The target is a putative quinol monooxygenase from Actinomyces massiliensis.

Target sequence: MITIVATFSIPEDNRERFIELAHRLAAGSRAEAGNASYRFVISREDAGVFAFIEEWADTAAVDSHNASEHFTALVPRMVELSDSAPVITQYEEV

Starting nanobody, numbered sequentially along the chain: QVQLVESGGGLVQVGGSLRLSCVVSGSVPFFYDAGWYRQAPGKRREMVADIDWKGKTKYAGSVKGRFTISRDNAKKTSYLQMNNVKPEDTGVYYCRLYQNNQYWGQGTQVTVSS

In silico complex, binder last:
């Protein structure tokens, strides 16, 4: 099981559009066979900071997700709305 | 540790095409700034093409319309497609990654011959 935390910083004018794209990404990602969980969340401390908290079965599931149509079609548009480079970090349970 | 490995260099005829690849290994952000530079003998290293973390590209005037930079973030690989090459394109091509620090590959030789 691989946990991914992907964090985005979004300026106010772009948030409504970002949220729309994020919901579409989450819906597509949850439909993938290797996805155990895919949550879209907002920071309680900074209204411009959003995260995806993701659980994937294995490395092959993560690779498939990164190559998927919904990832490759939507993520570049979400990146364009960002005011800094999004941070993607992967974890394994210990 | 970040390492950059270029490939795809070699001999190419004037007017031909060549594609360079740069594979990044180590701890690097999924969204990163990348570029390609070149150095001819006796000259300074010059920028050829850049692609930023948003995917926005910039080109040296001498290669604009002939070269295309691209990147595959999932594979941590950047590419330089070189079309309609000219003798002045001869040199050692270096990939560059810029984030917190500047990282360079060891270079790949491109030689344009008639």
């Amino acid at each position: 099981m691989i946990t991914i935390v992907a964090t985005f910083s979004i300026p106010e004018d772009n948030r409504e559009r970002f949220i729309e794209l994020a919901h579409r990404l989450a819906a597509g990602s949850r439909a993938e066979a290797g996805n155990a969980s895919y949550r879209f969340v907002i920071s309680r401390e900074d209204a411009g900071v959003f995260a995806f908290i993701e659980e994937w079965a294995d490395t092959a599931a993560v690779d498939s997700h990164n190559a998927s149509e919904h990832f490759t079609a939507l993520v570049p548009r979400m990146v364009e709305l960002s005011d800094s480079a999004p941070v993607i970090t992967q974890y394994e349970e210990v | 540790q970040v390492q950059l490995v270029e490939s795809g260099g070699g001999l190419v005829q004037v007017g031909g095409s060549l594609r360079l690849s740069c594979v990044v290994s180590g701890s690097v952000p999924f969204f990163y700034d990348a570029g390609w530079y070149r150095q001819a003998p006796g000259k300074r290293r010059e920028m050829v093409a850049d692609i930023d973390w948003k995917g926005k590209t910039k080109y040296a005037g001498s290669v604009k319309g002939r070269f295309t930079i691209s990147r595959d973030n999932a594979k941590k690989t950047s590419y330089l497609q070189m079309n309609n090459v000219k003798p002045e394109d001869t040199g050692v091509y270096y990939c560059r990654l810029y984030q917190n620090n500047q990282y360079w590959g060891q270079g790949t030789q491109v030689t344009v011959s008639s």

All structures and binding outcomes here come from computation, and none from measurement.

## Round 1

What does F30T/F31L/W53K do to the starting nanobody?

It is predicted to be harmful. Aromatic side chains in the binder's CDR1 and CDR2 loops become polar, aliphatic and charged ones. Neither version docks reliably, so no contact explains the decline, and the starting design remains the incumbent.

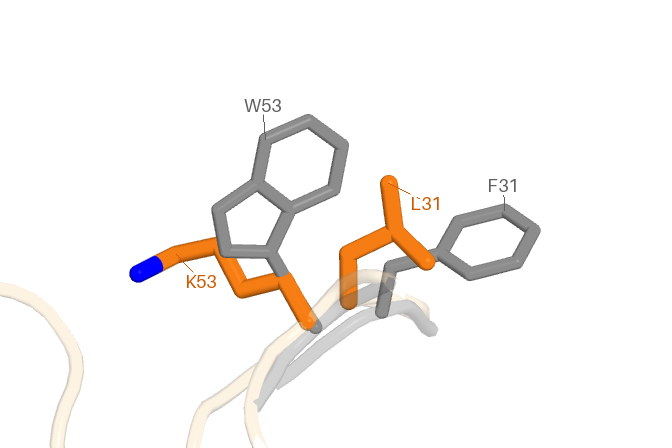
W53K and F31L, with the old binder laid onto the new pose, show old side chains in gray and new in orange, with no target residue (blue in these close-ups) near enough to draw. In every panel, a dashed line is a polar contact in that particular model; the text counts only contacts that most of the models share.

## Round 2

How does F31Y/Q99I fare?

This variant is expected to be a weaker binder. The CDR1 ring gains a hydroxyl and a CDR3 amide becomes hydrophobic, but the binding position stays uncertain.

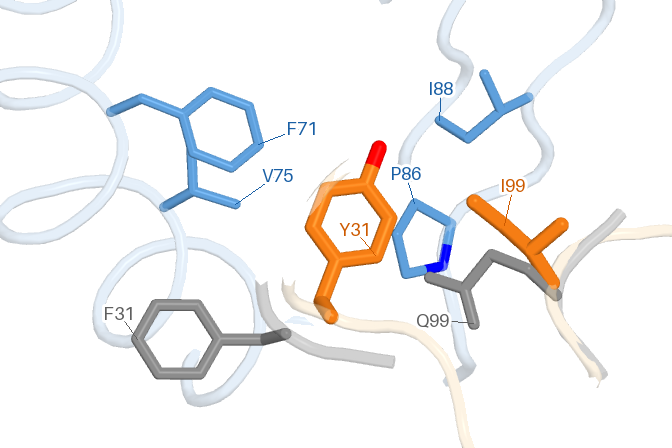
F31Y and Q99I appear near target Phe71, Val75, Pro86 and Ile88, with the old binder laid onto the new pose.

## Round 3

What comes of F31D/K54R?

The pair is predicted to be harmful. An acid replaces the binder's Phe31, while position 54 stays positive. Without a trustworthy complex, neither mutation can be singled out.

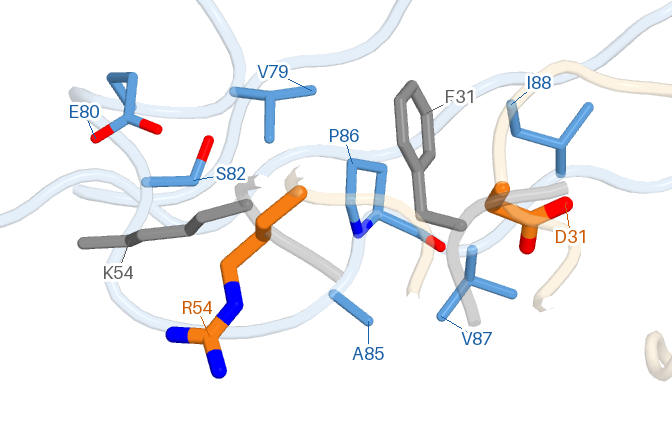
F31D and K54R are shown with target Val79, Glu80, Ser82 and Ala85 through Ile88.

## Round 4

What if K54R comes as part of F30W/K54R?

The result is expected to be a weaker binder than the start. A larger ring in CDR1 and a broader cation in CDR2 still yield no definite docking position.

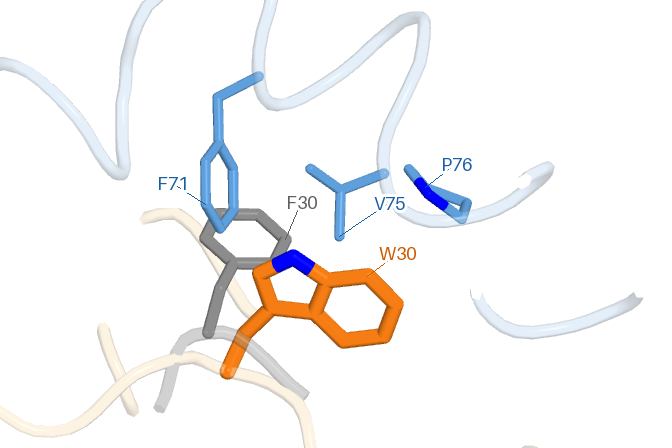
F30W appears near target Phe71, Val75 and Pro76, with the old binder laid onto the new pose.

## Round 5

How does CDR2 respond to W53M/K54S?

These mutations are predicted to be harmful. The loop gives up a ring and a positive charge, and the complex remains too uncertain to say which matters.

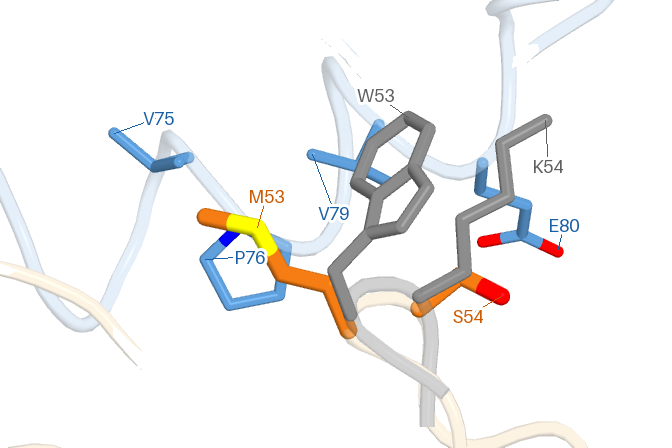
W53M and K54S appear near target Val75, Pro76, Val79 and Glu80, with the old binder laid onto the new pose.

## Round 6

What happens with W53F/Q99N?

This design is expected to be a stronger binder and becomes the incumbent. A defined interface emerges. The binder's Phe53 rests against target helix residue Val79 and the loop from Ser82 through Pro86, while its Asn99 hydrogen-bonds to the backbone of target Pro86.

Both mutations shrink a side chain while keeping its character, which may let the nanobody sit closer. They arrive together, so neither earns the credit alone.

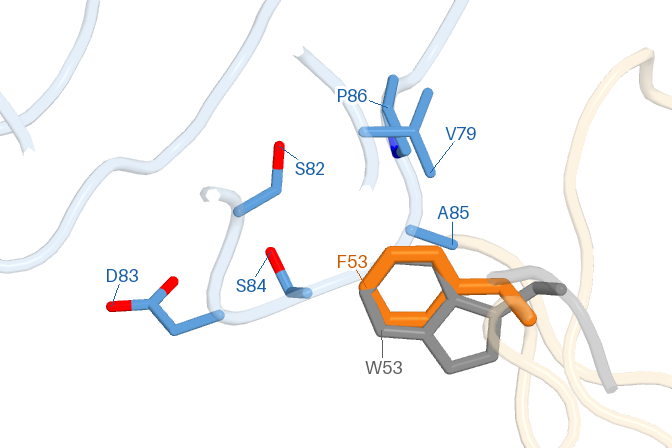
W53F is shown with target Val79 and Ser82 through Pro86.

## Round 7

Where does P29V/F53W/N101R take the incumbent?

It is predicted to be very harmful, and the docking becomes unreliable. The binder's Pro29 and Asn101 had no lasting hold on the target, whereas Phe53 lay along its loop. Tryptophan may be too bulky there, although losing the proline could also reshape CDR1.

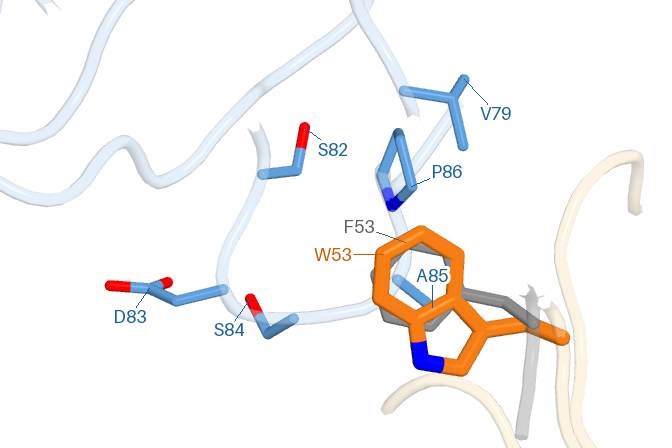
F53W is shown with target Val79 and Ser82 through Pro86.

## Round 8

What is the effect of F30M/K58D?

The pair is predicted to be helpful and is carried forward. The binder's Met30 lies against target Phe71 and Ile88, just as Phe30 did, and position 58 makes no consistent contact as lysine or aspartate. Flexible methionine may fit this hydrophobic patch better, or the charge reversal may act indirectly; the contacts do not settle it.

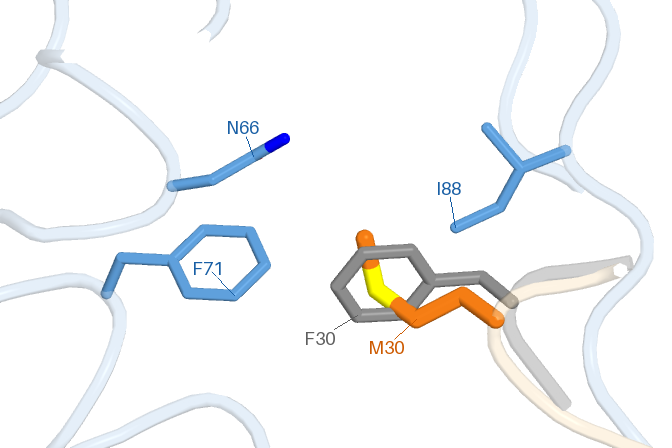
F30M is shown with target Asn66, Phe71 and Ile88.

## Round 9

How does F31H/Y32T/N99K compare?

It is expected to be a much weaker binder, with no dependable placement. In the incumbent, Phe31 covers target Val79, Pro86 and Ile88, Tyr32 grazes target Ala85, and Asn99 bonds to the Pro86 backbone. Histidine is probably too polar for that hydrophobic surface, and lysine may be too long to reproduce the bond.

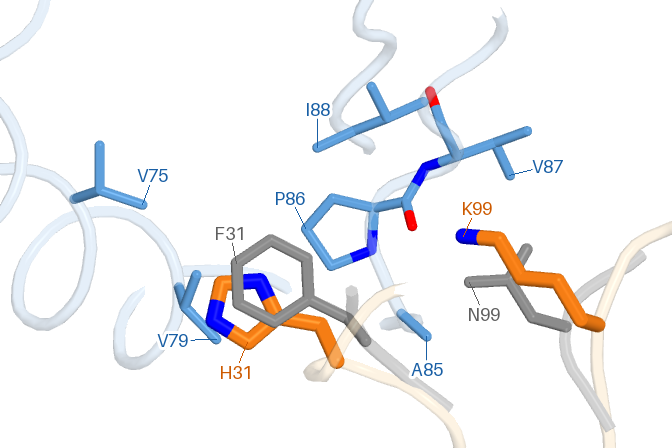
F31H and N99K, laid onto the earlier design's pose, appear with target Val75, Val79 and Ala85 through Ile88.

## Round 10

What about F31H/Y32F/F53Y, which puts a different ring at each position?

The combination is predicted to be very harmful, and the interface can no longer be placed. Both of the binder's phenylalanines that met target Val79 and Pro86 acquire polar groups. Burying those without hydrogen-bond partners would be costly, so ring shape alone may not suffice.

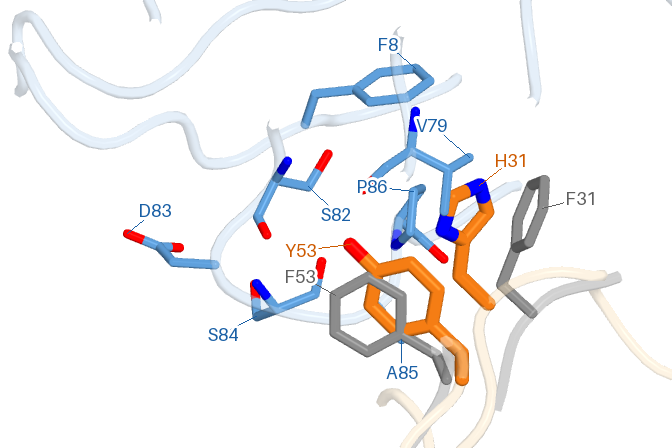
F53Y and F31H, laid onto the earlier design's pose, appear with target Phe8, Val79 and Ser82 through Pro86.

## Round 11

What do the hydrophobic replacements in F31M/N99I bring?

A far weaker binder is expected, and its position becomes uncertain. Methionine lacks the flat face that the binder's Phe31 laid on target Val79, Pro86 and Ile88. Isoleucine's side chain cannot hydrogen-bond to the Pro86 backbone. Either loss could be responsible.

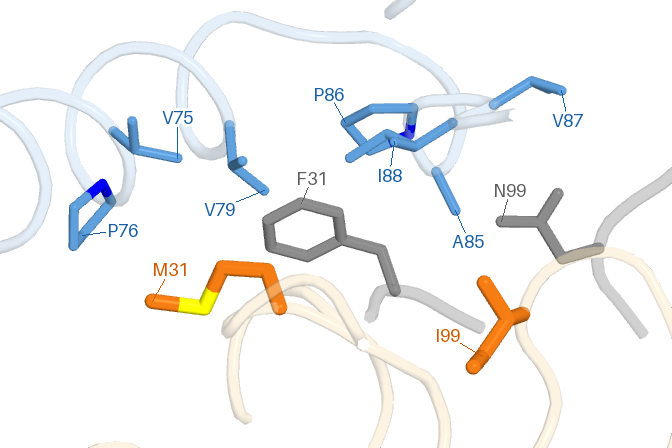
F31M and N99I are shown with target Val75, Pro76, Val79 and Ala85 through Ile88.

## Round 12

How does T57I/Y98E play out?

It is predicted to be harmless, with no real gain, so the incumbent stays. Neither binder position, one in CDR2 and one in CDR3, engages the target consistently before or after. That probably explains why such different chemistry is tolerated.

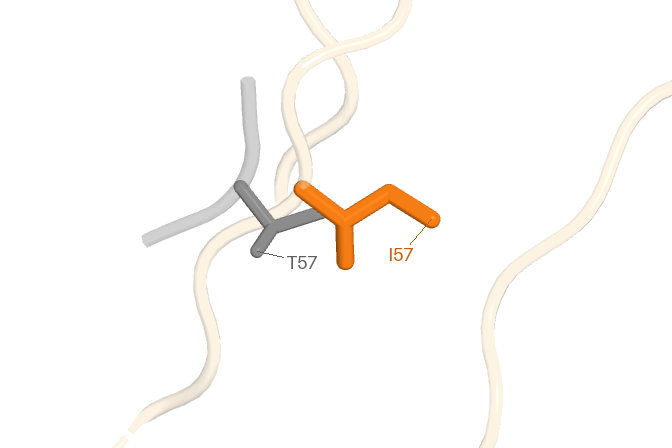
T57I is shown, with no target residue near enough to draw.

## Round 13

What follows from F53L/N99V?

This variant is expected to be a much weaker binder and has no settled docking position. Leucine may cover less of target Val79 and the Ser82 to Pro86 loop than the binder's Phe53 did. Valine also removes the amide that bonded to the target backbone, so the two effects cannot be separated.

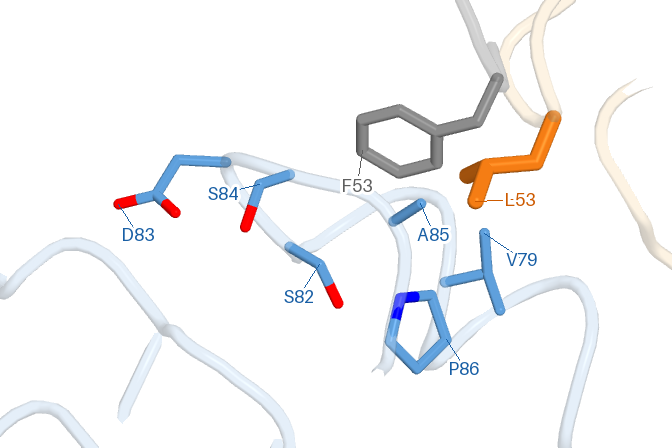
F53L is shown with target Val79 and Ser82 through Pro86.

## Round 14

How does the incumbent take M30F/K54Y?

The change is predicted to be very harmful, leaving the complex ill-defined. The binder's Lys54 had leaned on target Glu80 and hydrogen-bonded to the backbone of Glu80 and Ser82. Its amine plausibly suits the exposed carbonyls at this helix end, where a rigid tyrosine may not fit. Phe30 supported an interface in round 6, making K54Y the likelier cause.

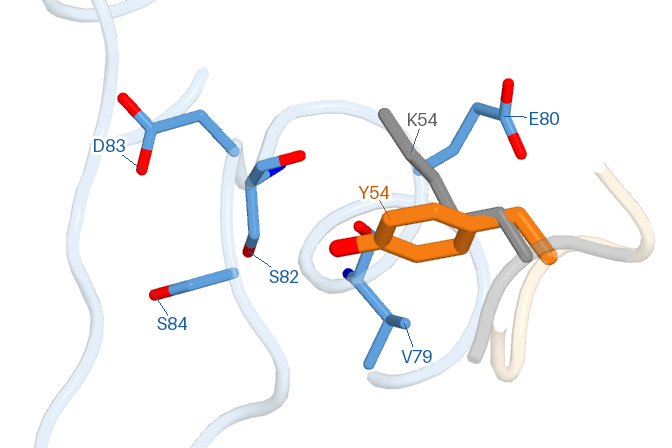
K54Y, laid onto the earlier design's pose, appears with target Val79, Glu80 and Ser82 through Ser84.

## Round 15

What does F31S/D33E do in CDR1?

It is expected to give a far weaker binder that no longer docks convincingly. The binder's Asp33 only brushed target Ala85, and glutamate keeps its charge. The more probable problem is serine, too small and polar to replace Phe31 over target Val79, Pro86 and Ile88.

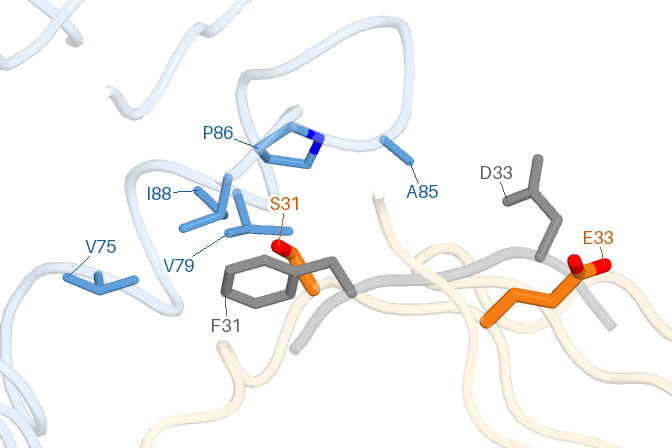
F31S and D33E are shown with target Val75, Val79, Ala85, Pro86 and Ile88.

## Round 16

What is the outcome of F31R/Y32S/N99Y?

These mutations are predicted to be very harmful, and no reliable complex remains. The binder's Arg31 would bring a charge to the target's hydrophobic patch, while Tyr99 puts a large ring where a compact amide met the Pro86 backbone. Both look like poor matches, and the light contact of Tyr32 with target Ala85 goes too.

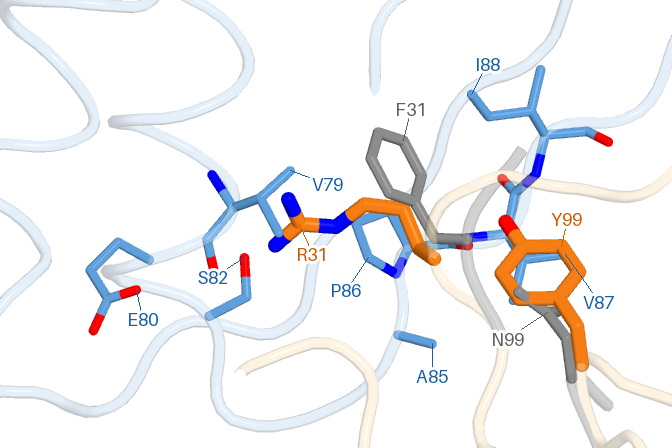
F31R and N99Y, laid onto the earlier design's pose, appear with target Val79, Glu80, Ser82 and Ala85 through Ile88.

## Round 17

Where does Y32F/N99S/N100R lead?

A much weaker binder is expected, although this one keeps a defined position. The binder's Phe32 skims target Ala85 as tyrosine did. Ser99, perhaps too short, loses the bond to target Pro86. Where Asn100 sat against target Val87, Arg100 only grazes Val87 and Thr89. The damage therefore seems to lie in CDR3.

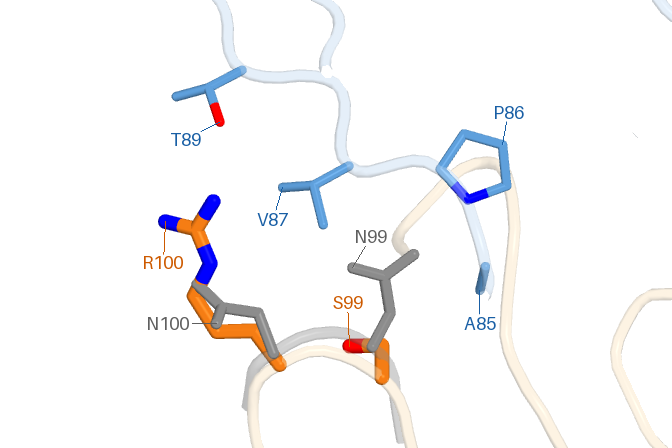
N99S and N100R are shown with target Ala85, Pro86, Val87 and Thr89.

## Round 18

What difference does M30P/K54L make?

It is predicted to be harmful, and each position keeps only part of its role. The binder's Pro30 still meets target Ile88 but no longer reaches Phe71. Its Leu54 still rests on target Glu80 but, lacking an amine, loses the backbone bonds to Glu80 and Ser82. Both losses may contribute.

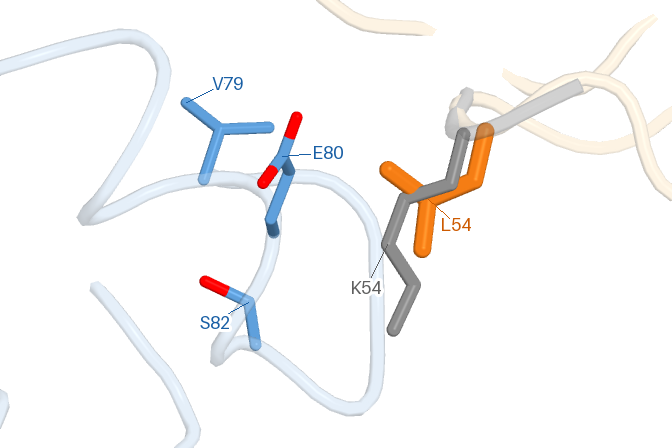
K54L is shown with target Val79, Glu80 and Ser82.

## Round 19

What happens when Y98E/N101R/Q102E adds charges to CDR3?

The set is predicted to be helpful and becomes the incumbent. None of these binder positions holds a consistent target contact before or after, so the contacts do not explain the gain. Loop shape or longer-range electrostatics might. Y98E was part of a neutral pair in round 12, but no variant isolates any of these mutations.

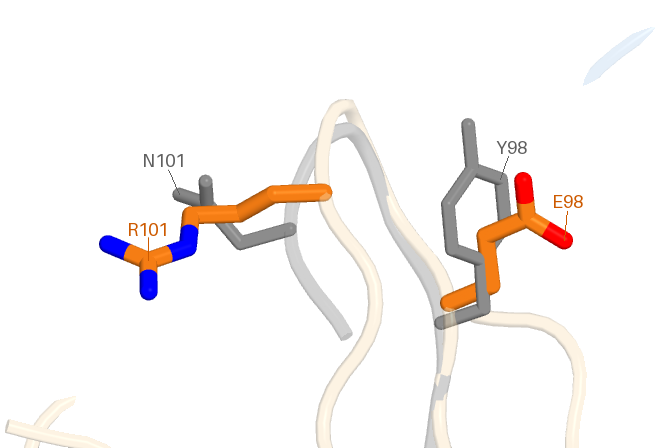
Y98E and N101R are shown, with no target residue near enough to draw.

## The best design and what the target wants

The best design carries F30M/W53F/K58D/Y98E/Q99N/N101R/Q102E. It is expected to be a much stronger binder than the start, with moderate confidence in its modelled interface.

Final sequence: QVQLVESGGGLVQVGGSLRLSCVVSGSVPMFYDAGWYRQAPGKRREMVADIDFKGKTDYAGSVKGRFTISRDNAKKTSYLQMNNVKPEDTGVYYCRLENNREYWGQGTQVTVSS

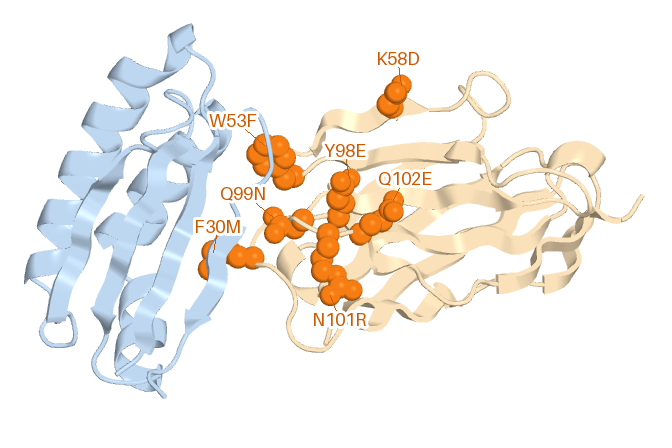
The whole final complex shows the target in pale blue and the binder in pale orange, with side chains that differ from the start as orange spheres.

The predictions favor hydrophobic cover bordered by hydrogen bonds to the target's backbone. Binder position 30 suits a hydrophobic side chain, such as methionine, long enough to reach both target Phe71 and Ile88. Phenylalanine is favored at position 31, over target Val79, Pro86 and Ile88, and at position 53, along target Val79 and the Ser82 to Pro86 loop.

The polar anchors are the binder's Lys54, bonding to the backbone of target Glu80 and Ser82, and its Asn99, bonding to that of target Pro86. Beside it, the binder's compact Asn100 rests on target Val87.

The predictions argue against polar, charged or non-aromatic replacements for the two phenylalanines, a larger ring at binder position 53, and giving up the lysine or asparagine anchors. Binder positions 57, 58, 98, 101 and 102 make no consistent contact and appear to allow more freedom. Because every round combines mutations, these preferences for single positions remain inferences.